# Antibody edits against the Smr domain of human NEDD4-binding protein 2

Target, the Smr domain of human NEDD4-binding protein 2: LDLHGLHVDEALEHLMRVLEKKTEEFKQNGGKPYLSVITGRGNHSQGGVARIKPAVIKYLISHSFRFSEIKPGCLKVMLK

Starting antibody Fv, numbered sequentially along each chain: VH: QVQLVQSGAEVKKPGASVKVSCKAFGYTFTRSMIHWVRQAPGQGLEWVGWINAKYGVINYAQKFQGRVTMTRDTSISTAYMELSRLRSDDTAVYYCARQPFTRLLLDIWGQGTMVTVSS VL: DIQMTQSPSSVSASVGDRVTIACRASESIIDFLNWYQQRPGKAPQLLIYAASSLHSGVPSRFSGSGSGTDFTLTINSLQPEDFATYYCQQSDGLSDTFGGGTKLEIK

This is the structural model for those sequences.
Amino acid sequence: LDLHGLHVDEALEHLMRVLEKKTEEFKQNGGKPYLSVITGRGNHSQGGVARIKPAVIKYLISHSFRFSEIKPGCLKVMLK
Amino acid sequence: QVQLVQSGAEVKKPGASVKVSCKAFGYTFTRSMIHWVRQAPGQGLEWVGWINAKYGVINYAQKFQGRVTMTRDTSISTAYMELSRLRSDDTAVYYCARQPFTRLLLDIWGQGTMVTVSS
Amino acid sequence: DIQMTQSPSSVSASVGDRVTIACRASESIIDFLNWYQQRPGKAPQLLIYAASSLHSGVPSRFSGSGSGTDFTLTINSLQPEDFATYYCQQSDGLSDTFGGGTKLEIK
């Protein structure tokens, strides 16, 4: 799931929708137990893009998703 | 119409506990965080904590850790805040406020619940 | 926790004046800053989110600016109904802290 370049509200809306869908699919059919989420690195000098990563991380923590950063700007989110 | 309706005013003695309720109307309760914010008379707003209405995940301000408990009942779209071992400086209006899951803001506030702690 | 400092703590102004209110964060919060208005005896109401975006129904005389640690709320052409206390609030951290408030008194 690529969220980079979006406004924060759009990014969170896509994240919520995709996580709900993938979590339901995983519960019913199995498959990969995670979702890769591209947030961007958050060190851009221009606005908008730099703020996606903190907002996504806050969302994941407040919704009890476990995650890790597998490379700069890319999160591995465990489905539950 | 979207709103949060809180339980009525409470008068308590020091050492007691209080439980304030916050019922949601007109929106999907389980797609929101509920924040609790208090305001002592003549003072500013003080964040107490939040609860994720869907998952029950909580986060409390450090000042209240060990004395506050936030819960919710999704079957009646209601959040609760309980504060224990009350003392006089807990006298305040306690607000609940909604954070939609996809926003970083508090867009709907309850009317507030006055809690008075006096001996 | 991220600490939010507002200044001034109070201000008196006349109808028609331009008023500015400052908010400073103890560390960068990018633009994750909200402004609320609280009229006497009422619950707070959202004015501005993401530092500069007006909430639906908020008059255009209100504006917000800033990023990083320094933020400003501006009220152009002050109206009698703008008598209230104004709070900033950061939404970057997990703990959503408020500034101390600025009371606006209208002469």

All structures and binding outcomes here come from computational prediction, and none is measured.

## The VH loops near target S62 and H63

VH M33 only grazes target S62. Briefly, what does VH M33L do to predicted binding?

It has essentially no effect, so the starting design remains the incumbent, the best design so far. The leucine rests against target S62, and VL S28 and VL I30 reach target H44, but these added contacts bring no clear benefit.

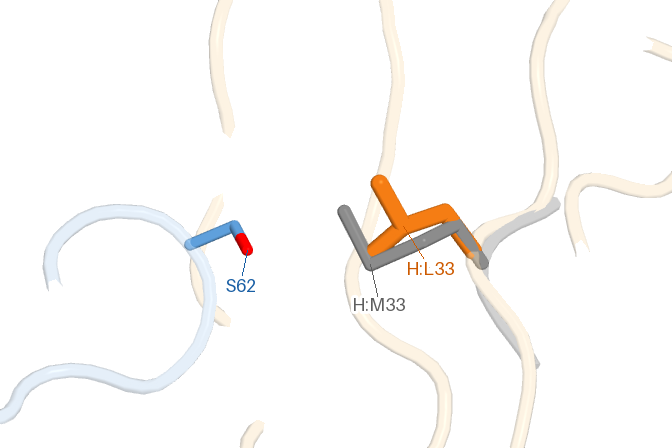
VH M33L beside target S62, with the old side chain in gray, the new one in orange and the target in blue. The close-ups each come from a single predicted structure, whose polar contacts are dashed; the description keeps to bonds found in a majority of the models.

VH V57 lies against target S62 and S64, while the backbone of VL G93 hydrogen-bonds to target K58. True or false: a mutant with VH V57Y and VL G93S would outperform the incumbent in predicted binding?

False, it would fall far short, and it is dropped. The model cannot place it reliably on the target. A bulky tyrosine may not fit where valine sits, though this pair alone cannot assign blame.

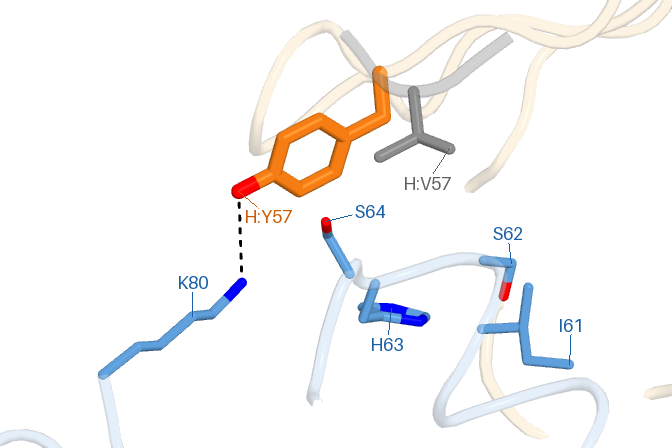
VH V57Y with target I61, S62, H63, S64 and K80.

VH Y55 touches target H63 and K80, and VL A50 has no consistent partner. Is the mutant with VH Y55F and VL A50W predicted to bind more strongly than the incumbent?

No, it is predicted to be far weaker and is discarded. No dependable complex emerges to show why. Either losing the tyrosine hydroxyl or adding a large tryptophan could be responsible.

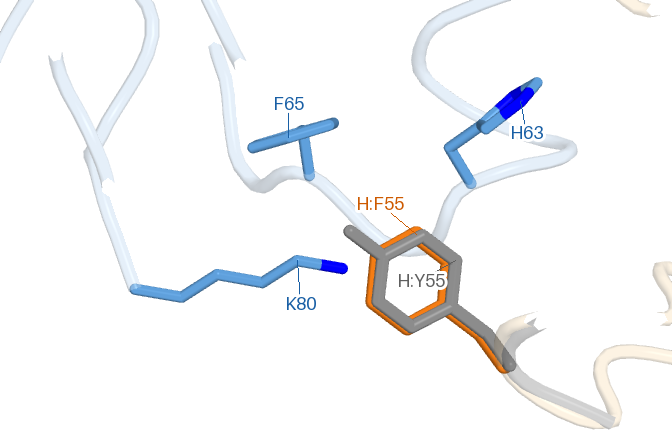
VH Y55F with target H63, F65 and K80.

## CDR-L1 and the region around target R51

VL I30 leans on target R51. In brief, how does VL I30Y affect predicted binding?

It improves it slightly, and this mutant becomes the incumbent. The tyrosine keeps the contact with target R51 and also reaches P54. Aromatic rings often sit well against proline, which may explain the small gain in this setting.

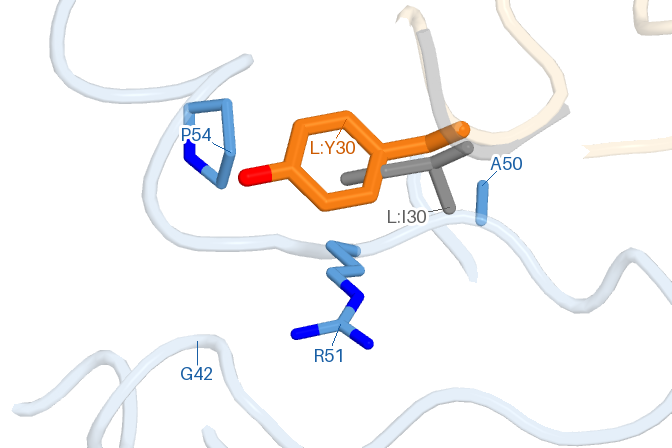
VL I30Y with target G42, A50, R51 and P54.

VL D31 forms a salt bridge with target R51 in the starting design but has no stable contact in the incumbent. True or false: VL D31G would be expected to beat the incumbent?

False, it is expected to bind less well, so the aspartate stays. The glycine makes a backbone-to-backbone hydrogen bond with target V49, VL Y30 hydrogen-bonds to target R51, and VH L104 and VL F32 meet target A55. These gains do not explain the decline. Glycine may loosen the loop, or the lost negative charge may matter near the target's arginine.

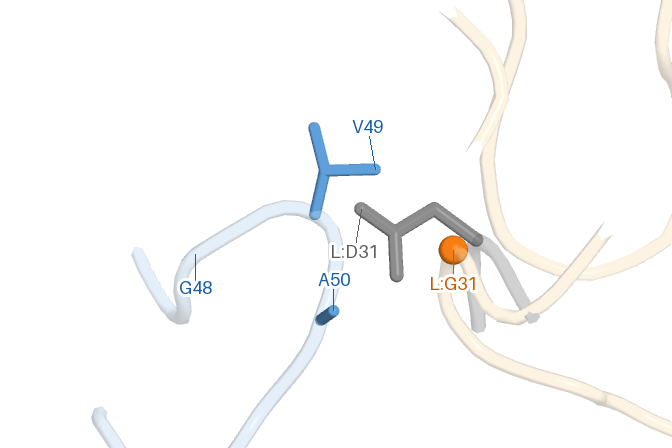
VL D31G with target G48, V49 and A50.

## The target helices and their borders

VH R31 touches target M16 and forms a salt bridge with E20, while VH F101 in CDR-H3 nestles against target M16 and H63. Is the mutant with VH R31D and VH F101N a stronger predicted binder than the incumbent?

No, it is predicted to be much weaker, has no trustworthy binding arrangement, and is rejected. Aspartate could repel target E20, and asparagine gives up a broad nonpolar surface, but the two effects cannot be separated here.

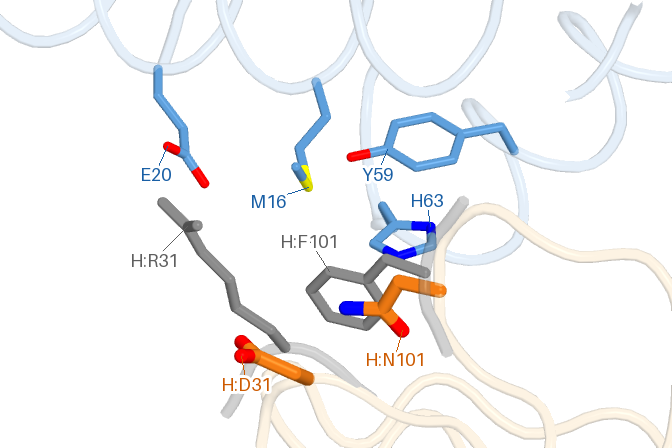
VH F101N and VH R31D with target M16, E20, Y59 and H63.

VH V57 contacts target S62 and S64, and VL D92 in CDR-L3 just brushes target P54 and K58. Briefly, what do VH V57I and VL D92F together do to predicted binding?

They improve it slightly, and both are carried forward. The isoleucine lies against target H63 and S64, and the phenylalanine settles on target P54 as VL Y30 leaves it. Both edits add nonpolar surface, so either could supply the gain.

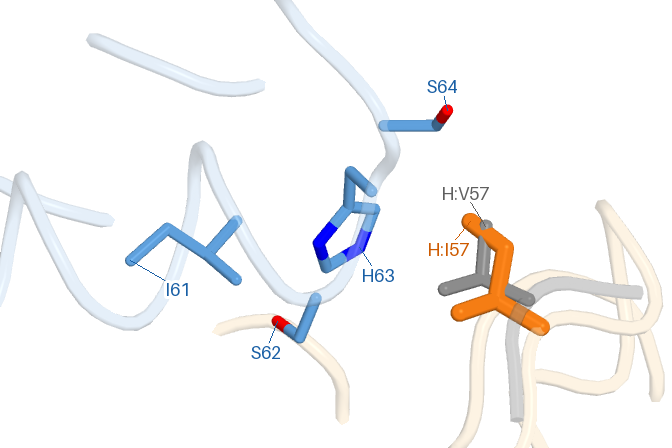
VH V57I with target I61, S62, H63 and S64.

VH F101 still spans target M16 and H63. True or false: VH F101L alone would outperform the incumbent in modelled binding?

False, it would underperform by a wide margin, and phenylalanine is kept. The modelled complex is too uncertain for its contacts to be read. Since leucine is also hydrophobic, this site probably needs the size or flat face of the ring, which also fits the loss with the pair containing VH F101N.

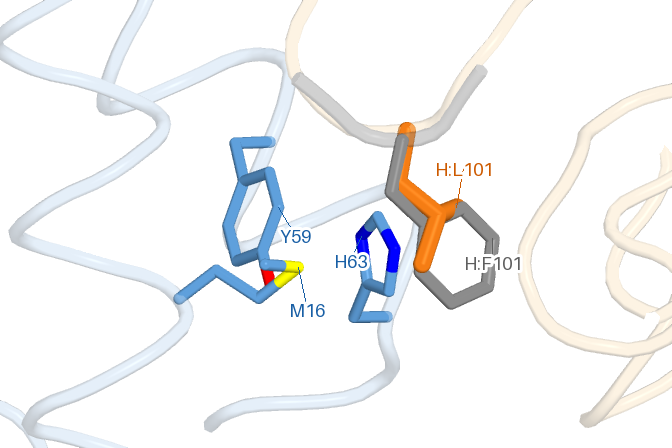
VH F101L with target M16, Y59 and H63.

VH Y55 rests on target H63 and K80, and VL F32 on target V8 and R51. Is the mutant with VH Y55H and VL F32I expected to bind more tightly than the incumbent?

No, it is expected to bind more weakly and is set aside. The histidine retains only target H63, and the isoleucine touches target A50 instead of the ring's partners. Although some contacts appear elsewhere, VH F101 loses target M16 and VL D31 loses a salt bridge with target R51. The smaller side chains may let the antibody shift, but neither edit is isolated.

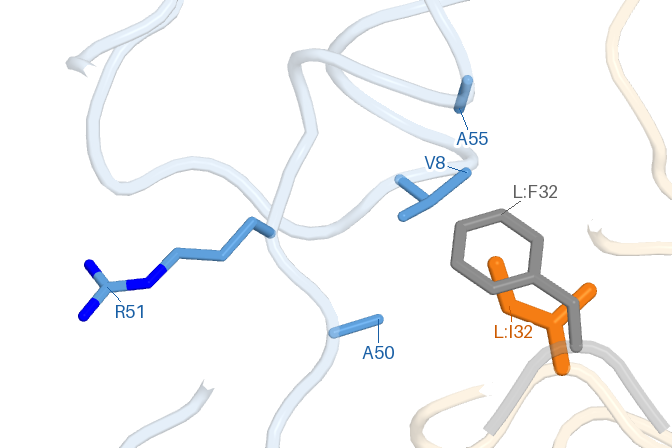
VL F32I with target V8, A50, R51 and A55.

VH M33 skims target S62, and VL F92 covers target P54. In short, how do VH M33L and VL F92Y change predicted binding?

They leave it about the same, and the incumbent stands. The leucine hardly reaches target S62, while the tyrosine keeps target P54, suggesting that either ring serves. Elsewhere, VL Y30 gains target Q46, VH Y55 loses target K80, and VH R31 nears the similarly charged target R17.

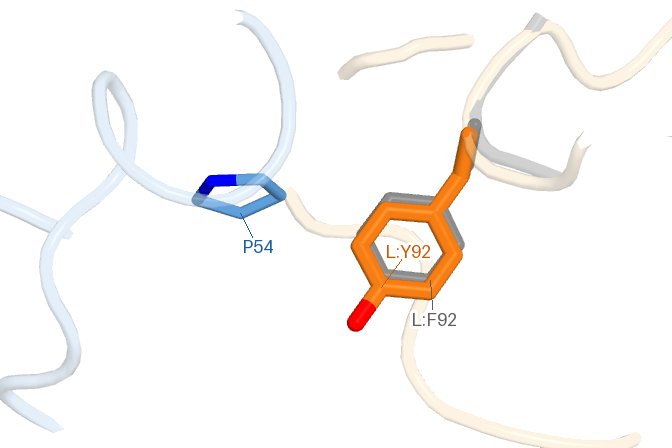
VL F92Y with target P54.

VL G93 hydrogen-bonds to target K58 through its backbone. True or false: VL G93S on its own would surpass the incumbent in predicted binding?

True, by a slight margin, and it becomes the incumbent. The backbone bond survives, and VL F32 picks up target P54. Serine is less flexible than glycine and may steady the loop. This points to VH V57Y as the likelier cause of the large loss when the two were paired, although the background has since changed.

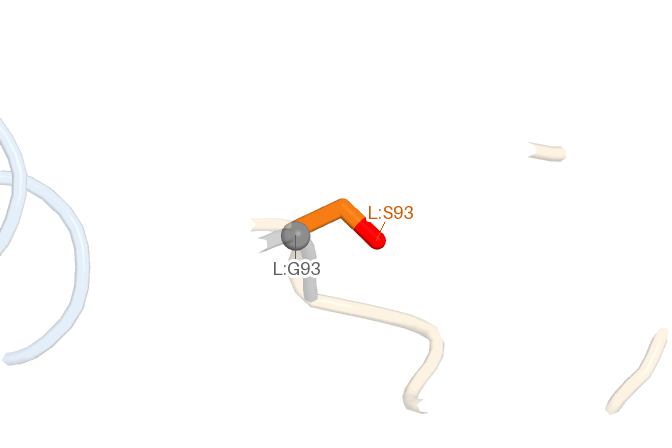
VL G93S, with no target residue near enough to be drawn.

VH I57 sits against target H63 and S64. VH T102 touches target L12, E13 and M16 and hydrogen-bonds to that glutamate. Is the mutant with VH I57N and VH T102N a stronger predicted binder than the incumbent?

No, it is predicted to be weaker, and neither edit is kept. VH N57 hydrogen-bonds to target S64 and the S62 backbone. VH N102 retains target L12 and the bond to E13, but both it and VH R31 lose target M16. New hydrogen bonds may not repay lost nonpolar contact, since polar groups must shed water to form them. Either edit could carry the cost.

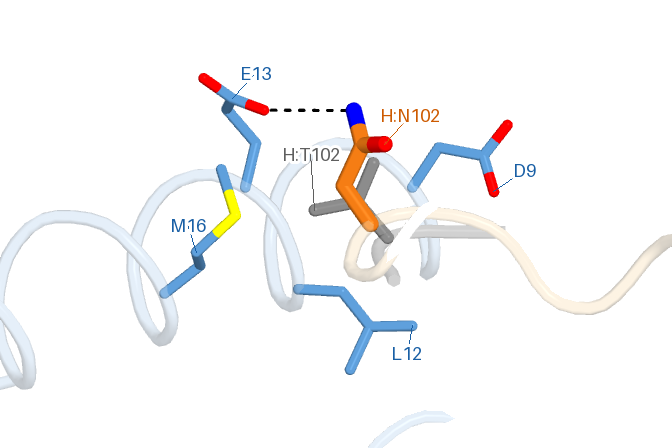
VH T102N with target D9, L12, E13 and M16.

VH F101 presses against target M16 and H63, and VL L94 against target I61. Briefly, what is the predicted effect of VH F101L with VL L94S on binding?

The pair impairs it severely, yields no reliable placement, and is dropped. VH F101L causes a large predicted loss by itself, so this mutant says little about the serine.

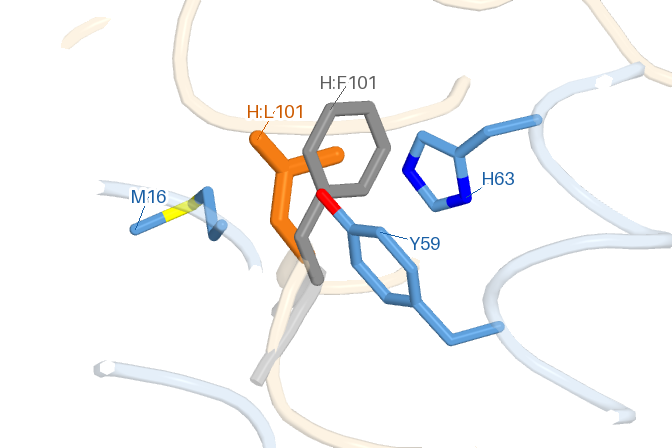
VH F101L with target M16, Y59 and H63.

## The flanks of the interface

VH Y55 contacts target H63 and K80, while VL Y30 now only grazes target A50. True or false: VH Y55R with VL Y30I would outperform the incumbent in predicted binding?

True, it would, and this mutant takes over as the incumbent. The arginine lies along target H63 and hydrogen-bonds to its backbone, despite the nearby positive charge of target K80. The restored isoleucine meets target V49 and R51. VH M33, VH L104 and VL F32 also gain contact with target S62, L12 and A55, respectively.

Arginine's reach may help, and VL Y30 may have become dispensable once VL F92 took over target P54. Neither edit can be credited alone.

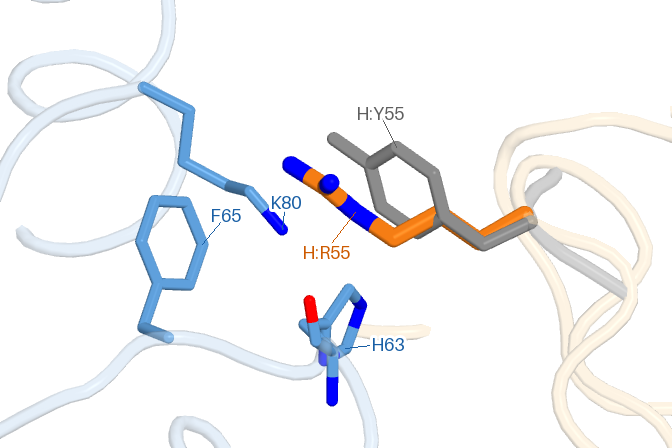
VH Y55R with target H63, F65 and K80.

VL H55 in CDR-L2 makes no lasting contact with the target. Is the VL H55F mutant predicted to bind more strongly than the incumbent?

No, the two are predicted to be about equivalent, and histidine stays. The phenylalanine also finds no partner, which probably explains the tie. Shifts elsewhere, including a salt bridge from VH K54 to target E20, bring no net gain.

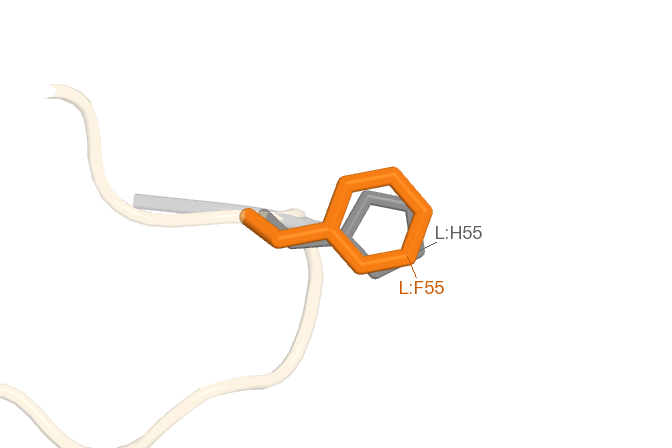
VL H55F, with no target residue near enough to be drawn.

## Side chains facing target E13, P54 and S62

VH M33 now rests on target S62. VH T102 contacts target L12, E13 and M16, with a hydrogen bond to the glutamate. In brief, what do VH M33L and VH T102S do to predicted binding?

They have no clear effect and are not adopted. The leucine loses touch with the target, and VH R55 loses its backbone bond to target H63. The serine keeps target L12 and the bond to E13 but gives up M16. A small hydroxyl-bearing side chain thus seems sufficient, and losing this M16 contact is unlikely to explain by itself the decline with the two asparagines.

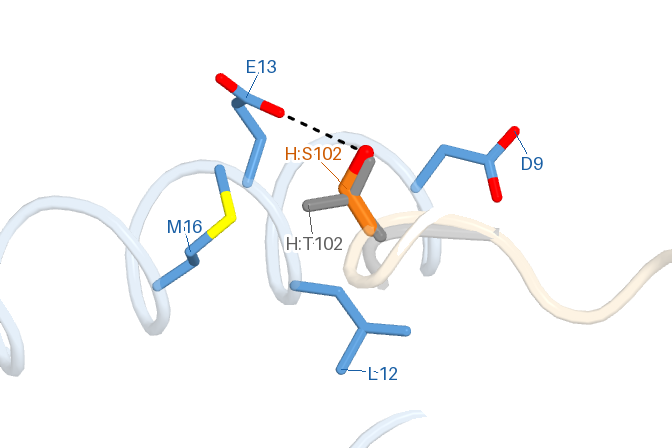
VH T102S with target D9, L12, E13 and M16.

VH M33 touches target S62, and VL F92 touches target P54. True or false: VH M33L with VL F92Y, made on the present incumbent, would beat it in predicted binding?

False, the two would roughly tie, so nothing changes. The tyrosine holds target P54, the leucine has no regular partner, and VH R55 again loses its hydrogen bond to target H63. As before, an added hydroxyl on the ring appears tolerated but unrewarded.

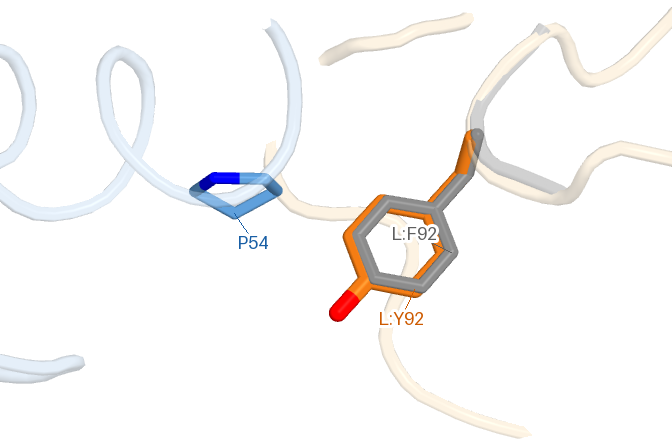
VL F92Y with target P54.

VH I57 lies against target H63 and S64. Is the VH I57L mutant a stronger predicted binder than the incumbent?

No, it is about equal, and isoleucine is retained. The leucine contacts target S62 instead, while VH N52 gains a hydrogen bond to target H63. This stretch seems to accept aliphatic side chains with different branching.

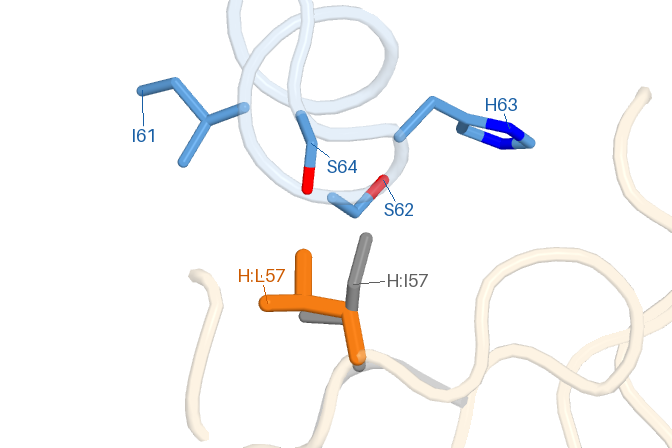
VH I57L with target I61, S62, H63 and S64.

VH M33 leans on target S62 in the incumbent. Briefly, how does VH M33L alone affect predicted binding in this background?

It makes no appreciable difference, and methionine stays. The leucine has no persistent contact, and VL D31 replaces VL I30 in lying against target R51. Every mutant containing VH M33L ties, suggesting that this position's contact with target S62 contributes little.

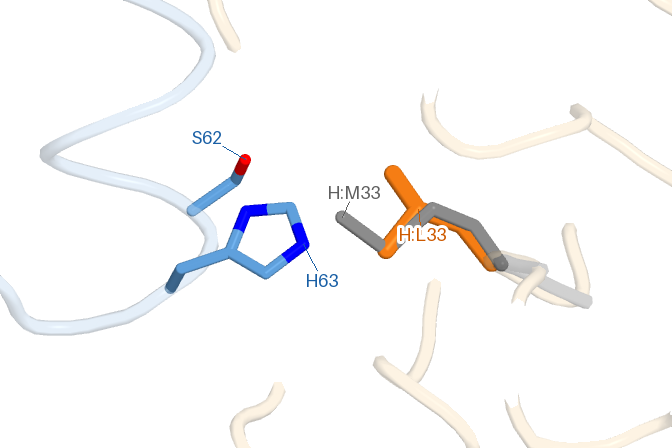
VH M33L with target S62 and H63.

## The whole interface

The best design overall carries VH Y55R, VH V57I, VL D92F and VL G93S. It is predicted to bind far better than the starting design, with a confidently modelled interface.

Its sequence: VH: QVQLVQSGAEVKKPGASVKVSCKAFGYTFTRSMIHWVRQAPGQGLEWVGWINAKRGIINYAQKFQGRVTMTRDTSISTAYMELSRLRSDDTAVYYCARQPFTRLLLDIWGQGTMVTVSS VL: DIQMTQSPSSVSASVGDRVTIACRASESIIDFLNWYQQRPGKAPQLLIYAASSLHSGVPSRFSGSGSGTDFTLTINSLQPEDFATYYCQQSFSLSDTFGGGTKLEIK

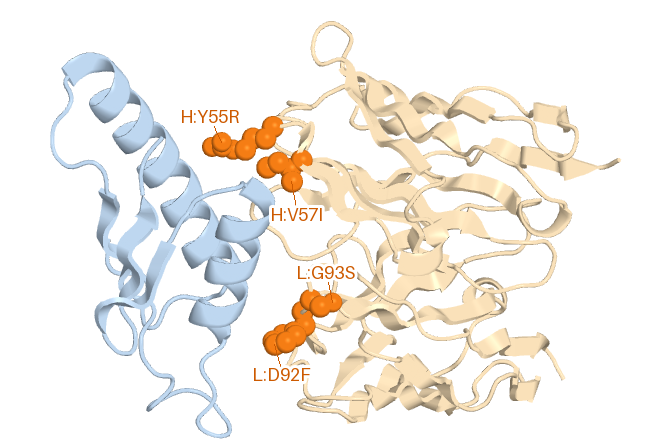
The whole final complex, with the target in pale blue, the binder in pale orange and side chains that differ from the start as orange spheres.

On the target helix running through D9 to E20, the predictions favor nonpolar contact bordered by complementary charges. The clearest preference is for phenylalanine at VH 101, bridging target M16 and H63. Beside it, threonine or serine at VH 102 hydrogen-bonds to target E13. VH R31 and VH R103 pair with target E20 and D9, and VH L104 touches target L12 and K58, though no edit isolates their contributions.

Around target S62 to S64, the favored design has a medium aliphatic residue at VH 57 and arginine at VH 55, with VH W50 and VH N52 holding target S62. In the light chain, the predictions favor phenylalanine or tyrosine at VL 92 over target P54, serine at VL 93, and aspartate at VL 31 near target R51. Target K58 is held by the backbones of VL S91 and VL S93 and by a salt bridge from VL D96.

The predictions argue against replacing the VH F101 ring or putting glycine at VL 31. More tentatively, because the evidence comes from paired edits, they disfavor tyrosine or asparagine at VH 57, phenylalanine or histidine at VH 55, aspartate at VH 31, asparagine at VH 102, isoleucine at VL 32 and tryptophan at VL 50.